# Side-chain recognition between a minibinder and plipastatin synthase subunit E

The target is plipastatin synthase subunit E from Actinomycetes, possibly a single domain of it.

Target sequence: MDIATIENQIITWCRELGLKITSADDDFFACGGTSLTAVKLMNRADAQYSEDALSPDDLYERSSIAAIAATIHANLLETAPQR

Starting minibinder: SEEELVRRVIRFVDRLAANPKISAEILRAIASELTSELKREFSEAAARGLISEERVRELIREARERLREIIRRYRSR

All structures and binding effects described here come from computation rather than measurement.

## 1. I26F + F42L

Binder residues Ile26 and Phe42, both in helix 2, have no lasting target contact. The mutant should bind about as well as the starting sequence, which remains the working design. Phe26 reaches target Tyr60, but binder Asn19 stops resting against target Asp57, so gain and loss may cancel.

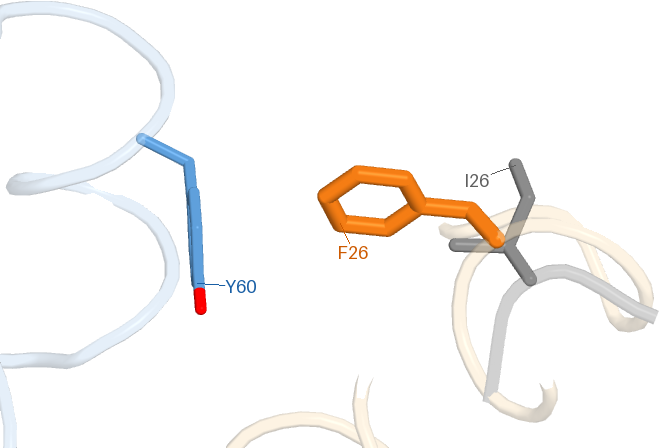
I26F beside target Tyr60, with the old side chain gray, the new one orange and target residues blue. Each close-up shows one of several predicted models, with close polar atoms joined by dashes; some don't hold up in repeat predictions, and the text doesn't count them.

## 2. L16F + E37D

Leu16, in binder helix 1, lies against target Pro56, Asp57 and Tyr60. Glu37, in helix 2, hydrogen-bonds to target Thr34 and the Leu36 backbone. Predicted affinity falls below that of the working design. Phe16 keeps the same partners, whereas Asp37 loses both hydrogen bonds, probably because it is one methylene shorter.

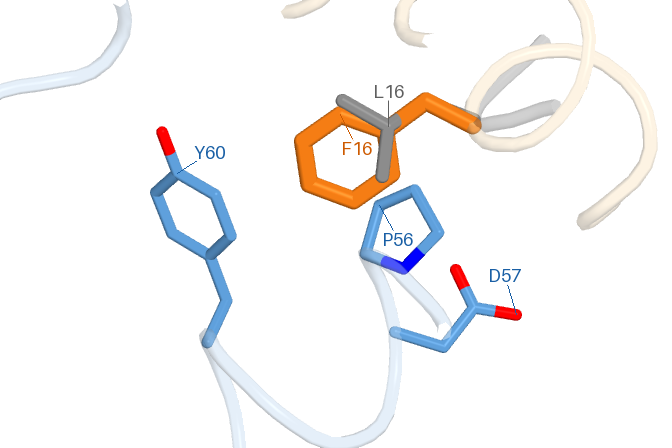
L16F with target Pro56, Asp57 and Tyr60.

## 3. L5N + R11D + F12M

In binder helix 1, Leu5 touches target Leu36 and Lys40, Arg11 pairs with target Glu51 and Asp52, and Phe12 contacts target Ala38, Val39, Met42, Pro56 and Tyr60. Our model suggests that these mutations severely hinder recognition. No reliable complex emerges. Plausible causes include placing an acid beside two target acids and weakening two hydrophobic contacts.

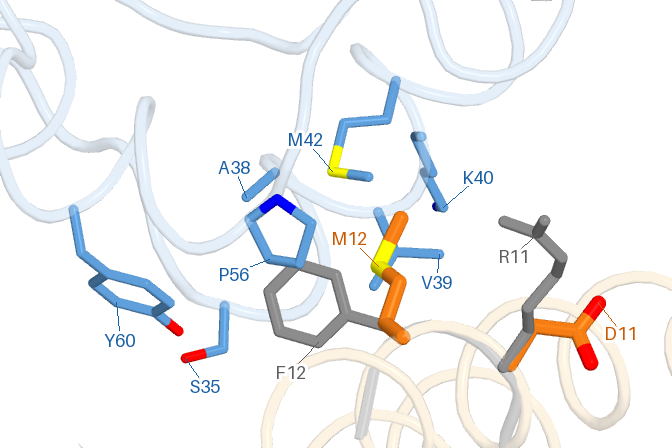
F12M and R11D, overlaid on the earlier pose, with target Val39, Met42 and Tyr60.

## 4. E3P + R8L

In binder helix 1, Glu3 has no regular partner, while Arg8 hydrogen-bonds to target Asn43 and forms a salt bridge with target Asp46. This mutant should bind more avidly, and it becomes the working design. Leu8 gives up both polar bonds but still rests on target Asn43, and Pro3 stays off the interface. Leucine may cover this surface with less cost in desolvation, or proline may suit the helix's first turn.

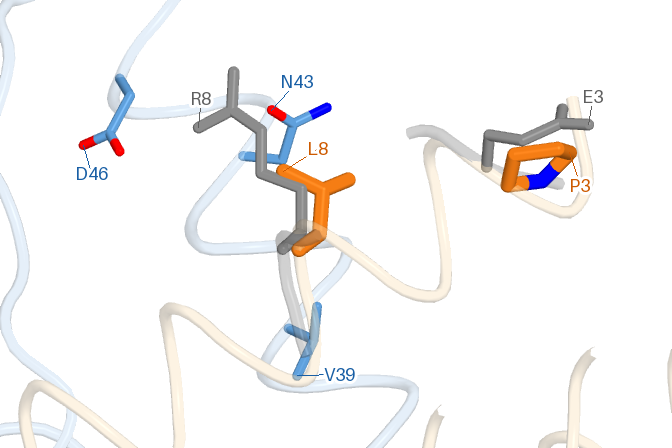
R8L and E3P with target Val39, Asn43 and Asp46.

## 5. L8H + R15Y + I30H

Binder Leu8 touches target Asn43, and Ile30 touches target Tyr60. Binder Arg15, in helix 1, pairs with target Asp52 and leans on target Pro56. Expected affinity stands far below that of the working design. The binding geometry becomes uncertain, perhaps because a salt bridge is removed while two aliphatic contacts turn polar.

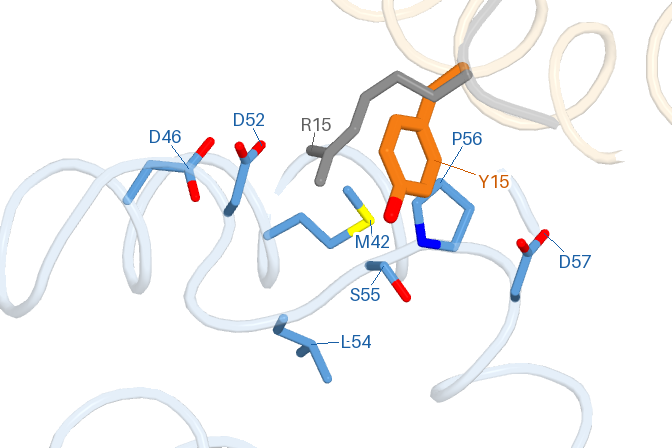
R15Y, overlaid on the earlier pose, with target Asp52 and Pro56.

## 6. K39T + E62L

Neither Lys39 in binder helix 2 nor Glu62 in helix 3 consistently meets the target. Our model suggests that the mutations hardly affect recognition, and they are not kept. Their replacements also stay clear of the interface, which likely explains the indifference.

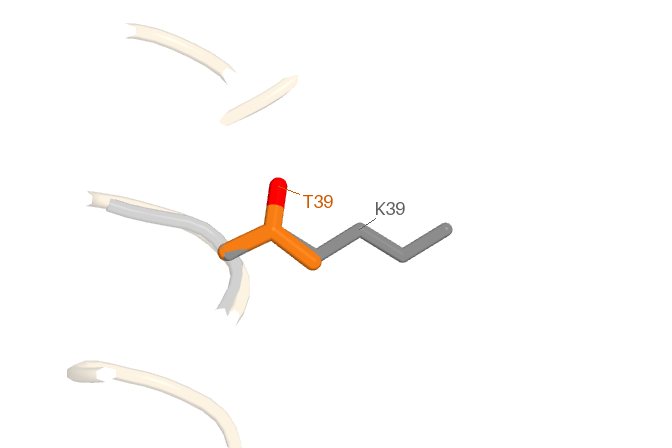
K39T, with no target residue near enough to draw.

## 7. R15W + L16E

Binder Arg15 pairs with target Asp52, and neighboring Leu16 covers target Pro56, Asp57 and Tyr60. The mutant should bind far less avidly than the working design. It cannot be placed with confidence. Removing a cation and adding a carboxylate probably suits this acidic patch poorly.

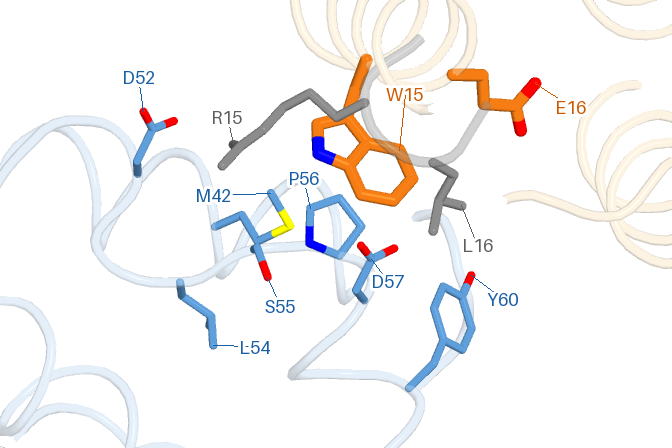
R15W and L16E, overlaid on the earlier pose, with target Asp52, Pro56, Asp57 and Tyr60.

## 8. N19R + L38W

Asn19, in the loop after binder helix 1, hydrogen-bonds to target Asp57. Binder Leu38, in helix 2, grazes target Leu36. Predicted affinity drops steeply. No dependable structure shows why, although arginine may not reproduce asparagine's short-range bond, and tryptophan may crowd its neighbors.

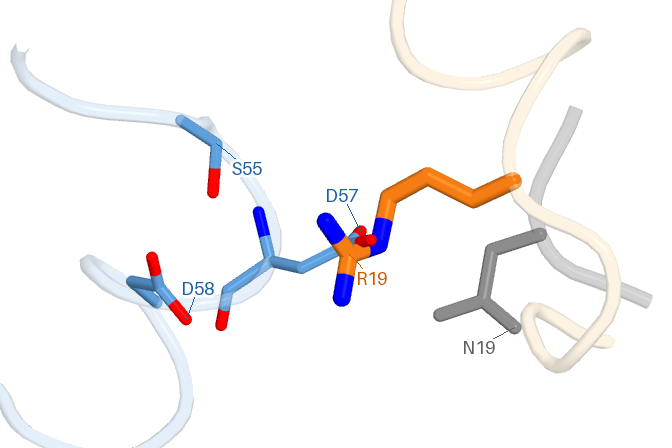
N19R, overlaid on the earlier pose, with target Ser55, Asp57 and Asp58.

## 9. L5E + R15W + L38I

Binder Leu5 and Leu38 both border target Leu36, while binder Arg15 pairs with target Asp52. Our model suggests that this combination greatly impairs recognition. The docking is unresolved. Tryptophan again cannot supply the salt bridge, and glutamate is probably a poor neighbor for the target's leucine.

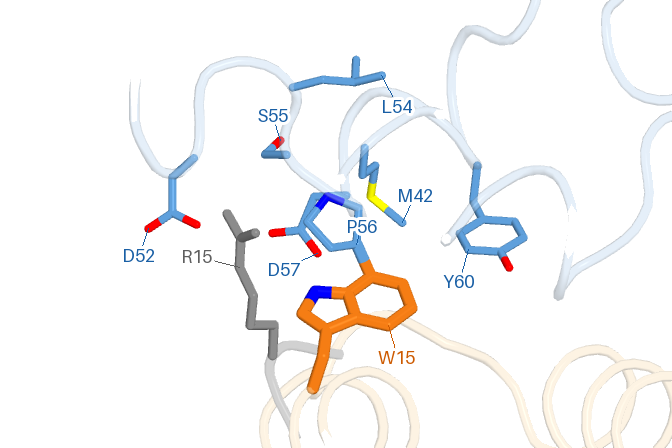
R15W with target Asp52 and Pro56.

## 10. F12I + L34Y + E37S

Binder Phe12 spans the hydrophobic patch around target Val39 and Met42. In binder helix 2, Leu34 touches target Ser35 and Leu36, beside the hydrogen bonds of Glu37. The mutant should bind much more weakly. Its orientation is uncertain, but isoleucine lacks the ring's breadth and serine lacks glutamate's reach, so both sites may suffer.

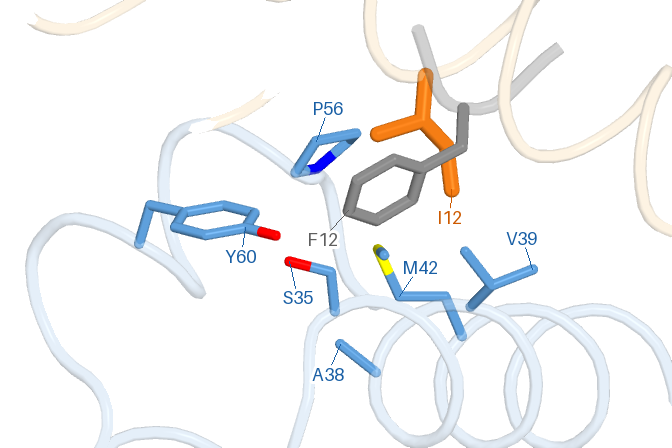
F12I with target Ala38, Val39, Met42, Pro56 and Tyr60.

## 11. L5E + E41V

Binder Leu5 rests against target Leu36 and Lys40, and Glu41 in binder helix 2 forms a salt bridge with that lysine. Computed affinity stands far below that of the working design. Glu5 only brushes target Lys40 and does not replace the lost bridge, while Val41 skims target Leu36. Binder Val9, Phe12 and Leu16 each lose a contact too, suggesting that helix 1 loosens despite a new bridge from binder Arg15 to target Asp46.

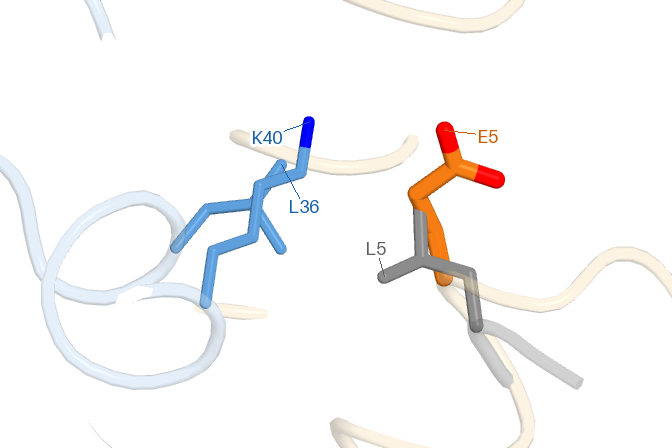
L5E with target Leu36 and Lys40.

## 12. L5Y + R15M + E41F

Binder Leu5 and Glu41 both meet target Lys40, and binder Arg15 pairs with target Asp52. Our model suggests that recognition deteriorates sharply. No trustworthy arrangement is found. Two salt bridges become impossible, and the added nonpolar bulk apparently cannot compensate.

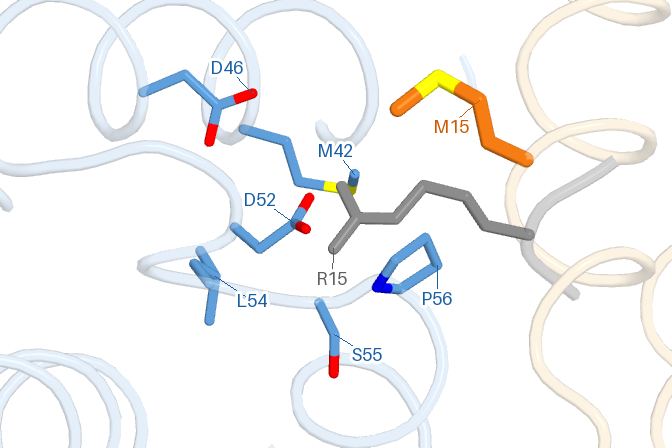
R15M with target Asp46, Asp52 and Pro56.

## 13. L8A + N19M + E37K

Binder Leu8 covers target Asn43, while binder Asn19 and Glu37 hydrogen-bond to target Asp57 and Thr34, respectively. The mutant should bind far less tightly than the working design. Ala8 makes only glancing contacts. Met19 and Lys37 still touch their partners but lose the hydrogen bonds, suggesting that proximity alone is insufficient.

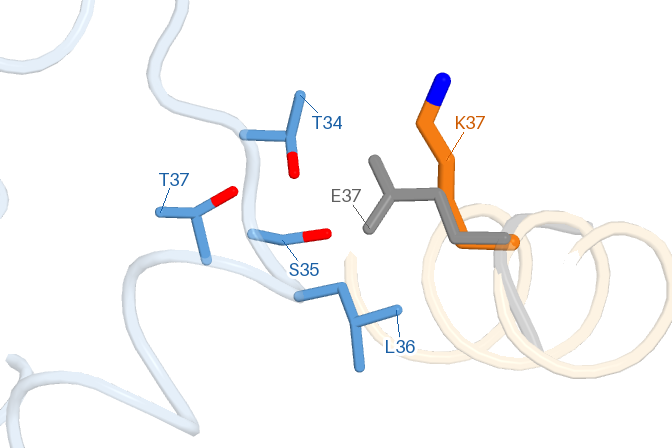
E37K with target Thr34, Ser35 and Leu36.

## 14. F12L + L34F + L38P

Binder Phe12 occupies the target's hydrophobic patch, and binder Leu34 and Leu38 flank target Leu36. Expected affinity is again much lower. The complex is poorly defined. Proline probably disrupts the middle of helix 2, so the loss cannot be assigned to the missing ring at position 12.

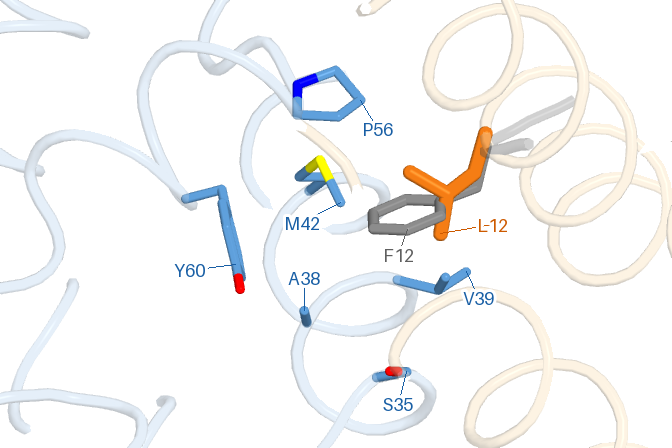
F12L with target Val39, Met42, Pro56 and Tyr60.

## 15. N19V + I22M + I30Y

In the binder loop, Asn19 hydrogen-bonds to target Asp57 and Ile22 lightly touches it. Ile30, in binder helix 2, meets target Tyr60. Our model suggests that these mutations hinder recognition. Tyr30 keeps its partner, but Val19 cannot form the hydrogen bond, and binder Met22 and Leu16 lose touch with target Asp57. A looser hold on that aspartate is the likely cost.

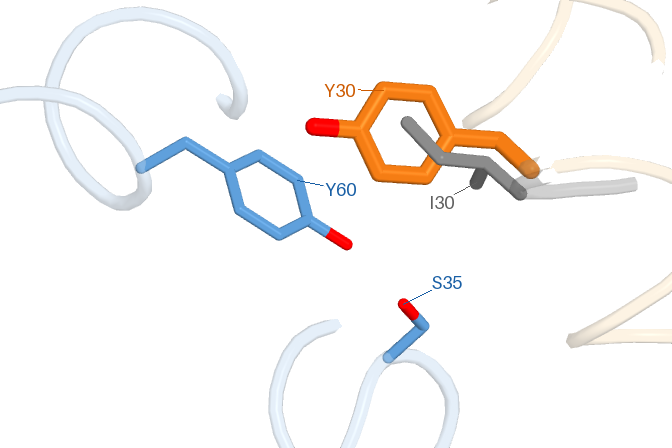
I30Y with target Ser35 and Tyr60.

## 16. R15K + K21R + S76N

Binder Arg15 engages target Asp52 and Pro56, whereas binder loop residues Lys21 and Ser76 have no stable partners. The mutant should bind more avidly, and it becomes the working design. Lys15 preserves the salt bridge and proline contact, Arg21 gains a bridge to target Glu61, and Asn76 remains free. Arginine's longer reach at position 21 plausibly explains the gain, although that mutation is not tested alone.

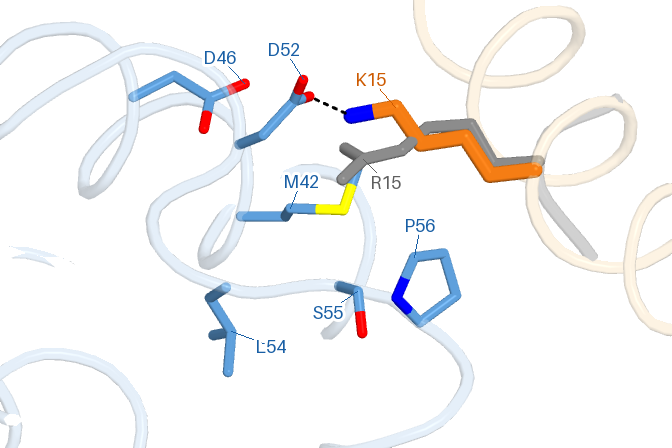
R15K with target Asp52 and Pro56.

## 17. L5I + L8F

Binder Leu5 touches target Leu36 and Lys40, and binder Leu8 touches target Asn43. Predicted affinity stands roughly level with that of the working design, which is retained. Ile5 and Phe8 keep the same partners, suggesting some latitude in nonpolar shape here.

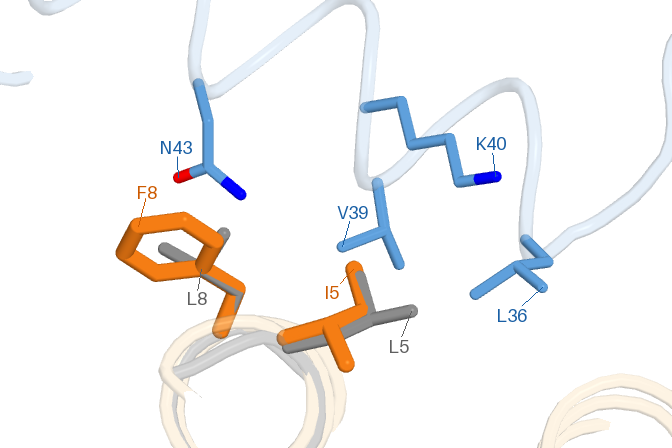
L5I and L8F with target Leu36, Val39, Lys40 and Asn43.

## The resulting design

Mutant 16 is the best overall. It carries E3P + R8L + R15K + K21R + S76N, has a confidently modelled interface and is predicted to bind better than the starting design.

Final sequence: SEPELVRLVIRFVDKLAANPRISAEILRAIASELTSELKREFSEAAARGLISEERVRELIREARERLREIIRRYRNR

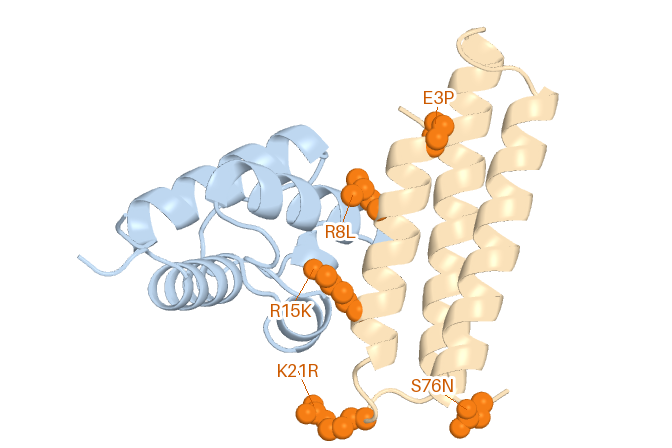
The final complex, with the target pale blue, the binder pale orange and side chains differing from the start as orange spheres.

## What this target asks of a binder

The predictions favor a hydrophobic center with matched polar partners around it, though combined mutations leave individual contributions uncertain. Binder Phe12, Val9, Leu16 and Ile30 cover the surface around target Val39, Met42, Pro56 and Tyr60. Binder Leu5, Leu34 and Leu38 surround target Leu36, and leucine or phenylalanine at binder position 8 suits target Asn43.

At the rim, the predictions favor cations at binder positions 11, 15 and 21, facing target Glu51, Asp52 and Glu61. Binder Glu41 complements target Lys40, while binder Asn19, Glu33 and Glu37 hydrogen-bond to target Asp57, Ser35 and Thr34, respectively.

Combinations to avoid are those that put acids at binder positions 5, 11 or 16, neutralize 15 or 41, replace Phe12 with an aliphatic residue, sacrifice the hydrogen bonds at 19 or 37, or insert proline within helix 2.